# Mutating a minibinder against 6,7-dimethyl-8-ribityllumazine synthase

The target is 6,7-dimethyl-8-ribityllumazine synthase from the Bacteroidota/Chlorobiota group.

Target sequence: MSFDSNVNINFHNKDFSGFKIGIVRSLWNTNITDILLSSCITQLKDQGISSKNLIQKDVPGSMELVHAANIILSNHDIDGVIALGCIVKGETDHDKYISNAVANGLVNVSIKYNKPVIFGVLTTNSINQALDRCGGKHGNKGIESANTLLSMLDFY

Starting binder: DEEEEYEKEVKKLLKEAKKLAAKLKDPESFIRAVKFGQKFFKKNPKALKRHLKSIVALMKEELKQ

All structures and binding outcomes here are computed, not measured.

## Phenylalanine 30 to leucine, glutamate 61 to serine

The binder's Phe30 rests against target Leu131, and its Glu61 hydrogen-bonds to target Asn31. With both mutations, would you expect stronger or weaker binding?

Prediction: Weaker. Leu30 still meets Leu131, but Ser61 makes no steady contact. The lost hydrogen bond may contribute, though neither mutation is tested alone.

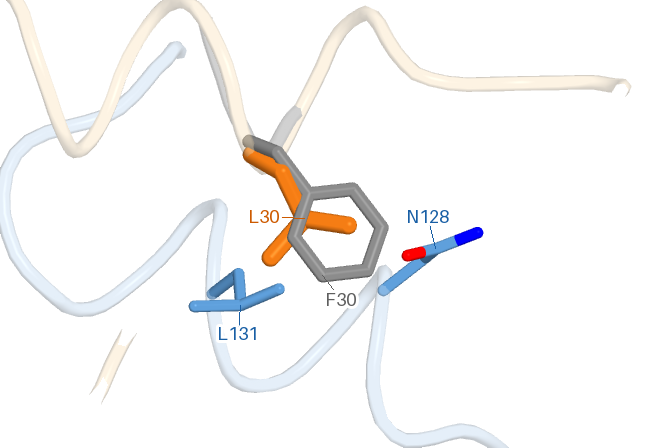
Phenylalanine 30 to leucine near target Asn128 and Leu131, with the old side chain gray, the new one orange and target residues blue. Each close-up shows one of several predicted models, with close polar atoms joined by dashes; only those that persist from model to model count as bonds in the text.

## Lysine 35 to glutamate

The binder's Lys35 has no steady contact with the target. How does reversing its charge change binding?

Prediction: It leaves binding about as it is. Glu35 also stays clear of the target, which probably explains the tolerance.

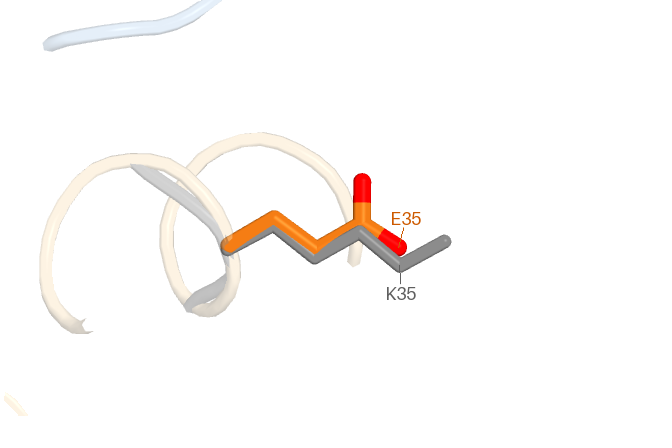
Lysine 35 to glutamate, with no target residue close enough to draw.

## Phenylalanine 40 to isoleucine, asparagine 44 to glutamine

Binder Phe40 packs against target Ser39, Thr42, Gln43 and Ile143, while binder Asn44 grazes Thr42. Which binds more tightly, this mutant or the best design so far?

Prediction: The best design so far, by a wide margin. Ile40 only brushes Thr42 and Ile143. Gln44 gains a hydrogen bond to Thr42, which apparently cannot replace the ring's broad packing.

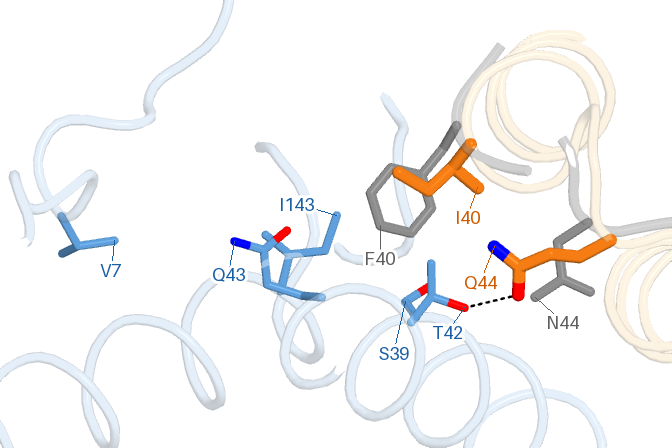
Phenylalanine 40 to isoleucine and asparagine 44 to glutamine near target Ser39, Thr42, Gln43 and Ile143.

## Phenylalanine 41 to proline, leucine 58 to methionine

Binder Phe41 covers target Ser38, Ser39 and Thr42. Binder Leu58 nestles against target Asn31, Ile32, Ile127 and Leu131. Would replacing both strengthen or weaken binding?

Prediction: Much weaker binding, with no reliable bound structure. Proline removes the ring and may distort the binder's second helix, but methionine's share is unknown.

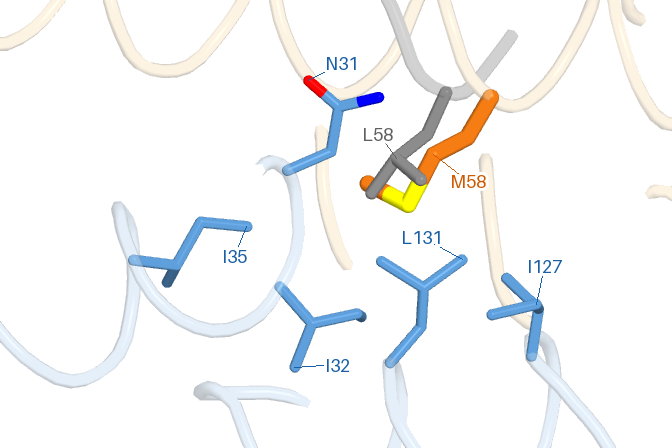
Leucine 58 to methionine near target Asn31, Ile32, Ile127 and Leu131.

## Arginine 32 to aspartate, serine 54 to tyrosine

Binder Arg32 forms a salt bridge with target Asp132 and lies near target Lys137. Binder Ser54 touches target Asn31 and Ile35 and hydrogen-bonds to Asp34. What do these mutations do to binding?

Prediction: They erode it severely, and the binder cannot be placed with confidence. Asp32 could repel Asp132, and tyrosine may be too large for serine's space.

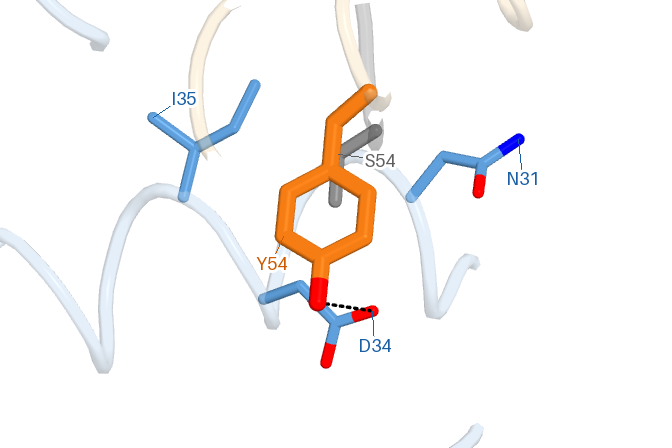
Serine 54 to tyrosine near target Asn31, Asp34 and Ile35.

## Phenylalanine 30 to histidine, arginine 50 to valine

Binder Phe30 contacts target Leu131. Binder Arg50 forms a salt bridge with target Asp34, close to the like-charged target Arg25. Does the mutant or the best design so far bind more tightly?

Prediction: Neither; they look equivalent. His30 keeps the Leu131 contact, and Val50 just reaches target Ser38. Relief from Arg25 may offset the lost bridge. Binder Glu61 also loses its hydrogen bond, so that bond seems dispensable.

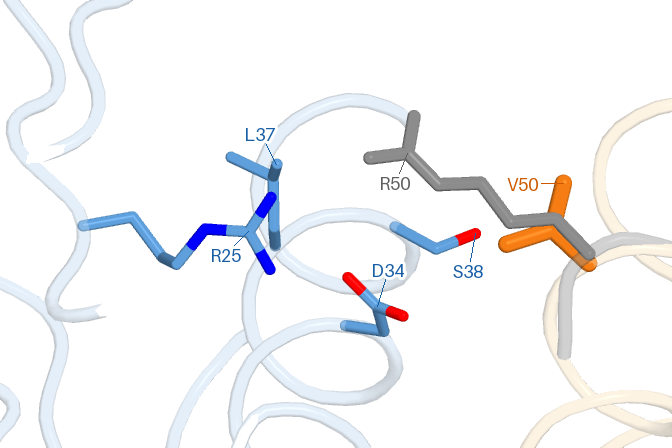
Arginine 50 to valine near target Arg25, Asp34, Leu37 and Ser38.

## Phenylalanine 30 to threonine

Binder Phe30, in the second helix, leans on target Leu131. Would threonine here make a stronger or weaker binder?

Prediction: Neither; comparable to before. Thr30 only skims target Asn128 and Leu131, suggesting that the ring contributes little.

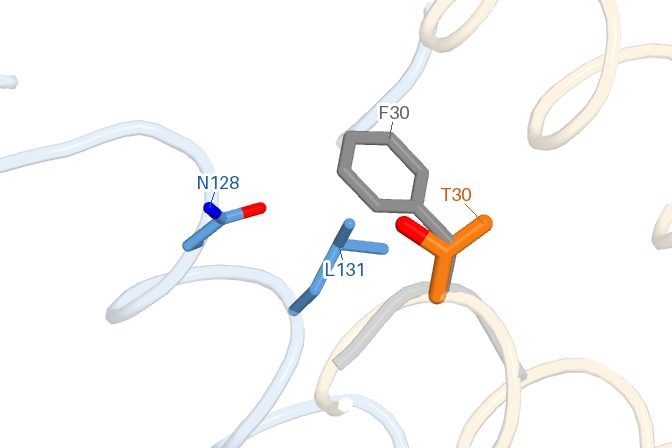
Phenylalanine 30 to threonine near target Asn128 and Leu131.

## Phenylalanine 36 to serine, arginine 50 to histidine

Binder Phe36 lies against target Gly135, Asn140 and Ile143, while binder Arg50 pairs with target Asp34. How does mutating both affect binding?

Prediction: It erodes binding. Ser36 hydrogen-bonds to the Gly135 backbone but loses Asn140 and Ile143, and His50 has no lasting contact. Since valine was tolerated at position 50, the missing ring is the likelier cause.

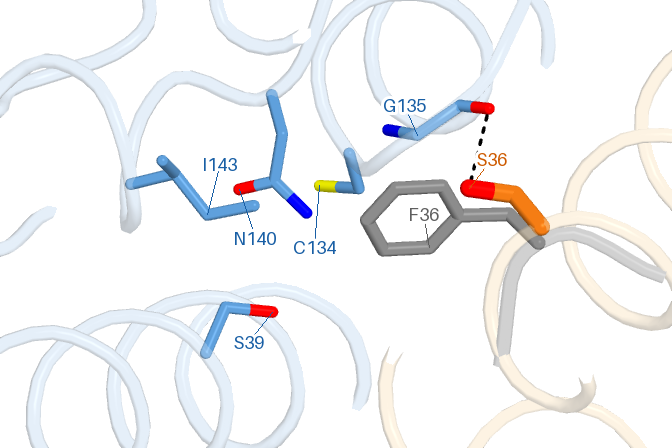
Phenylalanine 36 to serine near target Gly135, Asn140 and Ile143.

## Alanine 57 to leucine

Binder Ala57, in the third helix, grazes target Asn31. Which binds more tightly, the leucine mutant or the best design so far?

Prediction: Neither; they are about level. Leu57 packs against Asn31, but a hydrophobic side chain probably gains little from this polar partner.

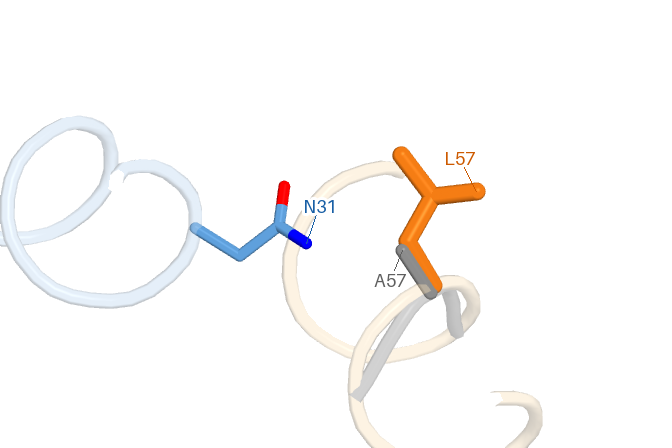
Alanine 57 to leucine near target Asn31.

## Phenylalanine 41 to arginine, isoleucine 55 to phenylalanine

Binder Phe41 sits on target Ser38, Ser39 and Thr42, and binder Ile55 lightly touches target Ile35. Would you call the double mutant a stronger or weaker binder?

Prediction: Far weaker, with no dependable binding mode. Arginine may put a charge where a flat ring fitted, and Phe55 may crowd its neighbors. Either could be responsible.

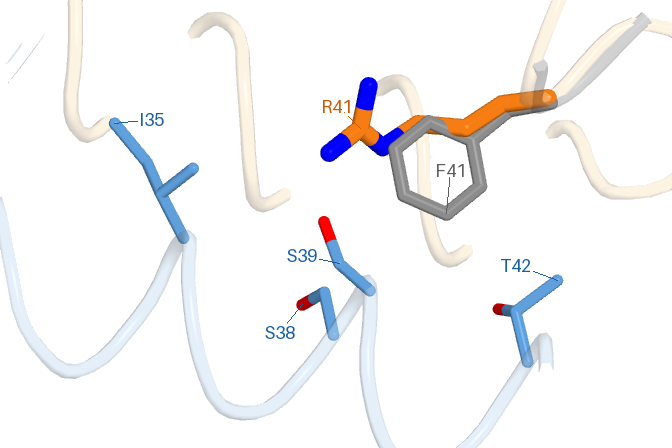
Phenylalanine 41 to arginine, overlaid on the earlier design's pose, near target Ile35, Ser38, Ser39 and Thr42.

## Aspartate 26 to asparagine, histidine 51 to arginine

Asp26, in a binder loop, brushes target Asn128. Binder His51 makes slight contact with target Ile35 and Cys134. How do the mutations change binding?

Prediction: They weaken it. Asn26 sits much like aspartate, while Arg51 packs against Ile35 and hydrogen-bonds to its backbone and to target Ser38 and Ser39. However, binder Phe36 loses target Ile143 and Phe40 loses Gln43, so arginine may gain its bonds at the rings' expense.

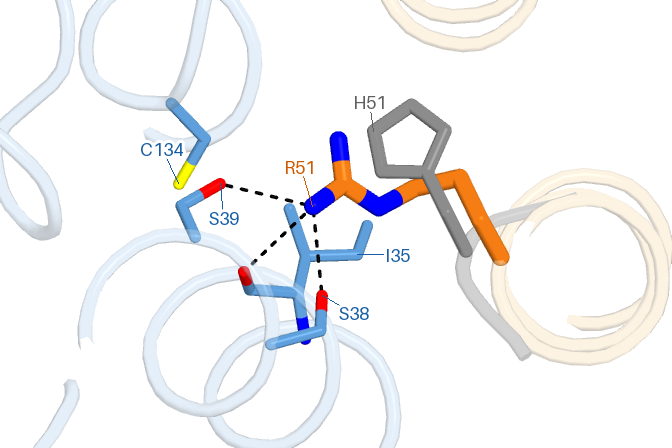
Histidine 51 to arginine near target Ile35, Ser38, Ser39 and Cys134.

## Phenylalanine 36 to threonine, leucine 58 to alanine

Binder Phe36 contacts target Gly135, Asn140 and Ile143, and binder Leu58 contacts target Asn31, Ile32, Ile127 and Leu131. Which holds the target more tightly, the mutant or the best design so far?

Prediction: The best design so far, by a large margin. The mutant finds no credible fit, probably because shrinking both side chains removes too much hydrophobic packing.

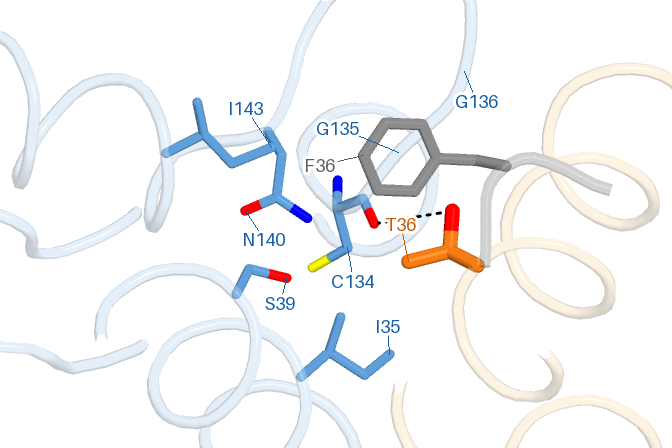
Phenylalanine 36 to threonine near target Gly135, Asn140 and Ile143.

## Serine 54 to asparagine

Binder Ser54 touches target Asn31 and Ile35 and hydrogen-bonds to Asp34. Would asparagine make binding stronger or weaker?

Prediction: Stronger, and this mutant becomes the best design so far. Asn54 hydrogen-bonds to both Asn31 and Asp34 and packs against them and Ile35, while binder Glu61 gives up its bond to Asn31. A compact amide, able to donate and accept hydrogen bonds, seems to suit this polar patch without tyrosine's bulk.

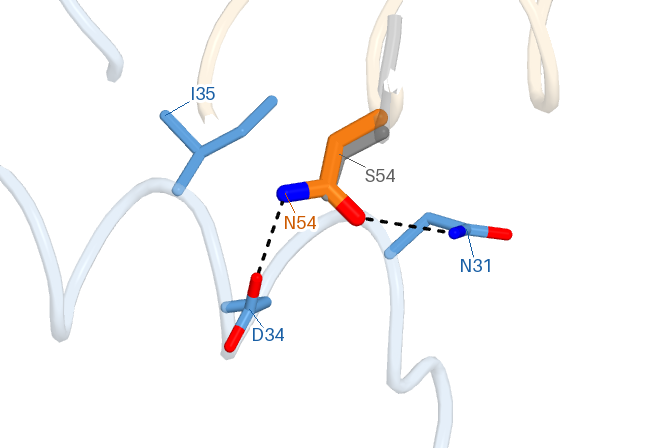
Serine 54 to asparagine near target Asn31, Asp34 and Ile35.

## Serine 29 to histidine

In the design carrying Asn54, binder Ser29 touches target Asn128 and Leu131 and hydrogen-bonds to Asp132 and the Asn128 backbone. What does histidine do to binding?

Prediction: It leaves binding about the same, so serine stays. His29 keeps the Asn128 packing and the Asp132 bond, but loses the backbone bond and Leu131. Those contacts apparently matter little.

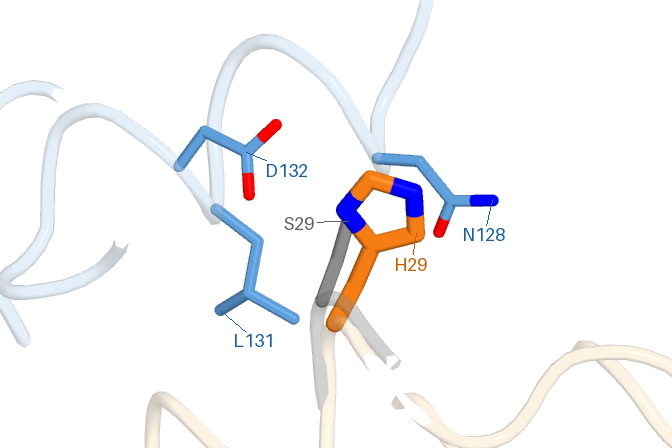
Serine 29 to histidine near target Asn128, Leu131 and Asp132.

## Aspartate 1 to serine, serine 29 to alanine

Binder Asp1 makes no steady target contact, while binder Ser29 hydrogen-bonds to target Asn128 and Asp132. Does the mutant or the best design so far bind more tightly?

Prediction: The mutant, and both mutations carry forward. Ser1 stays off the target, and Ala29 only packs against Asn128, so the contacts do not explain the gain. Alanine may steady the helix, but its effect is not isolated.

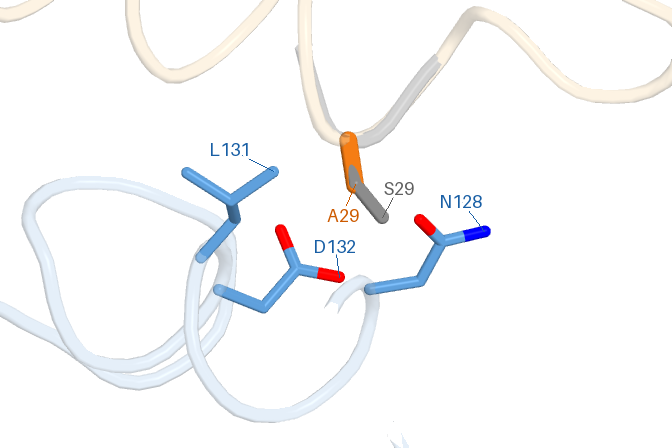
Serine 29 to alanine near target Asn128, Leu131 and Asp132.

## Alanine 33 to valine, alanine 47 to valine

Binder Ala33 just reaches target Leu131, and binder Ala47 just reaches target Ser38. Would valine at both positions give a stronger or weaker binder?

Prediction: Stronger, and both are kept. Val33 packs against Leu131, which gains binder Ala29 and loses Leu58. Val47 only brushes target Ser38 and Thr42. Better hydrophobic packing around Leu131 is a plausible cause, though either valine could contribute.

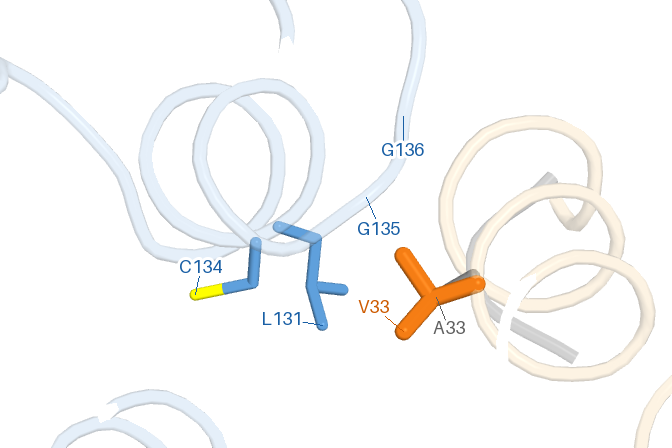
Alanine 33 to valine near target Leu131, Cys134, Gly135 and Gly136.

## What the target wants from a binder

The best design overall carries Ser1, Ala29, Val33, Val47 and Asn54. It is predicted to bind far better than the start, with a confidently modelled interface.

Final binder: SEEEEYEKEVKKLLKEAKKLAAKLKDPEAFIRVVKFGQKFFKKNPKVLKRHLKNIVALMKEELKQ

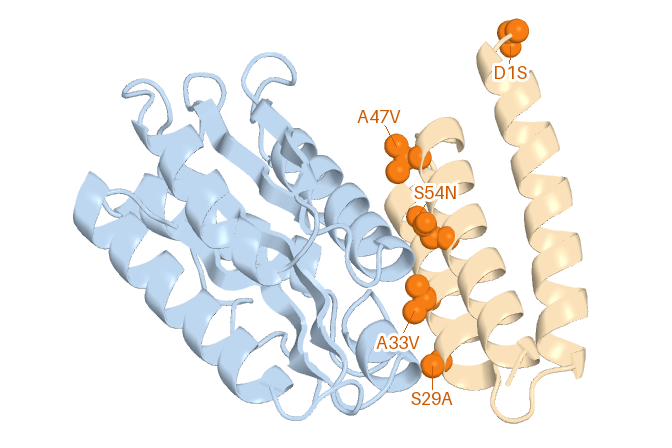
The final complex, with the target pale blue, the binder pale orange and side chains that differ from the start as orange spheres.

The predictions favor aromatic rings along the binder's second helix: Phe36 against target Gly135, Asn140 and Ile143, and Phe40 and Phe41 across the target helix bearing Ser39 and Thr42. They also favor keeping Leu58 beside target Ile32 and Arg32 paired with target Asp132. All this evidence comes from double mutants, so individual contributions remain uncertain.

The clearest single predicted gain is asparagine at binder position 54, bridging target Asn31 and Asp34. Small nonpolar residues at binder positions 29 and 33 appear to suit target Leu131, while positions 30, 35, 50 and 57 tolerate some change.

The predictions argue against trading aromatic packing for hydrogen bonds, putting proline or arginine at binder position 41, placing an acid opposite target Asp132, and adding bulk at binder positions 51, 54 or 55.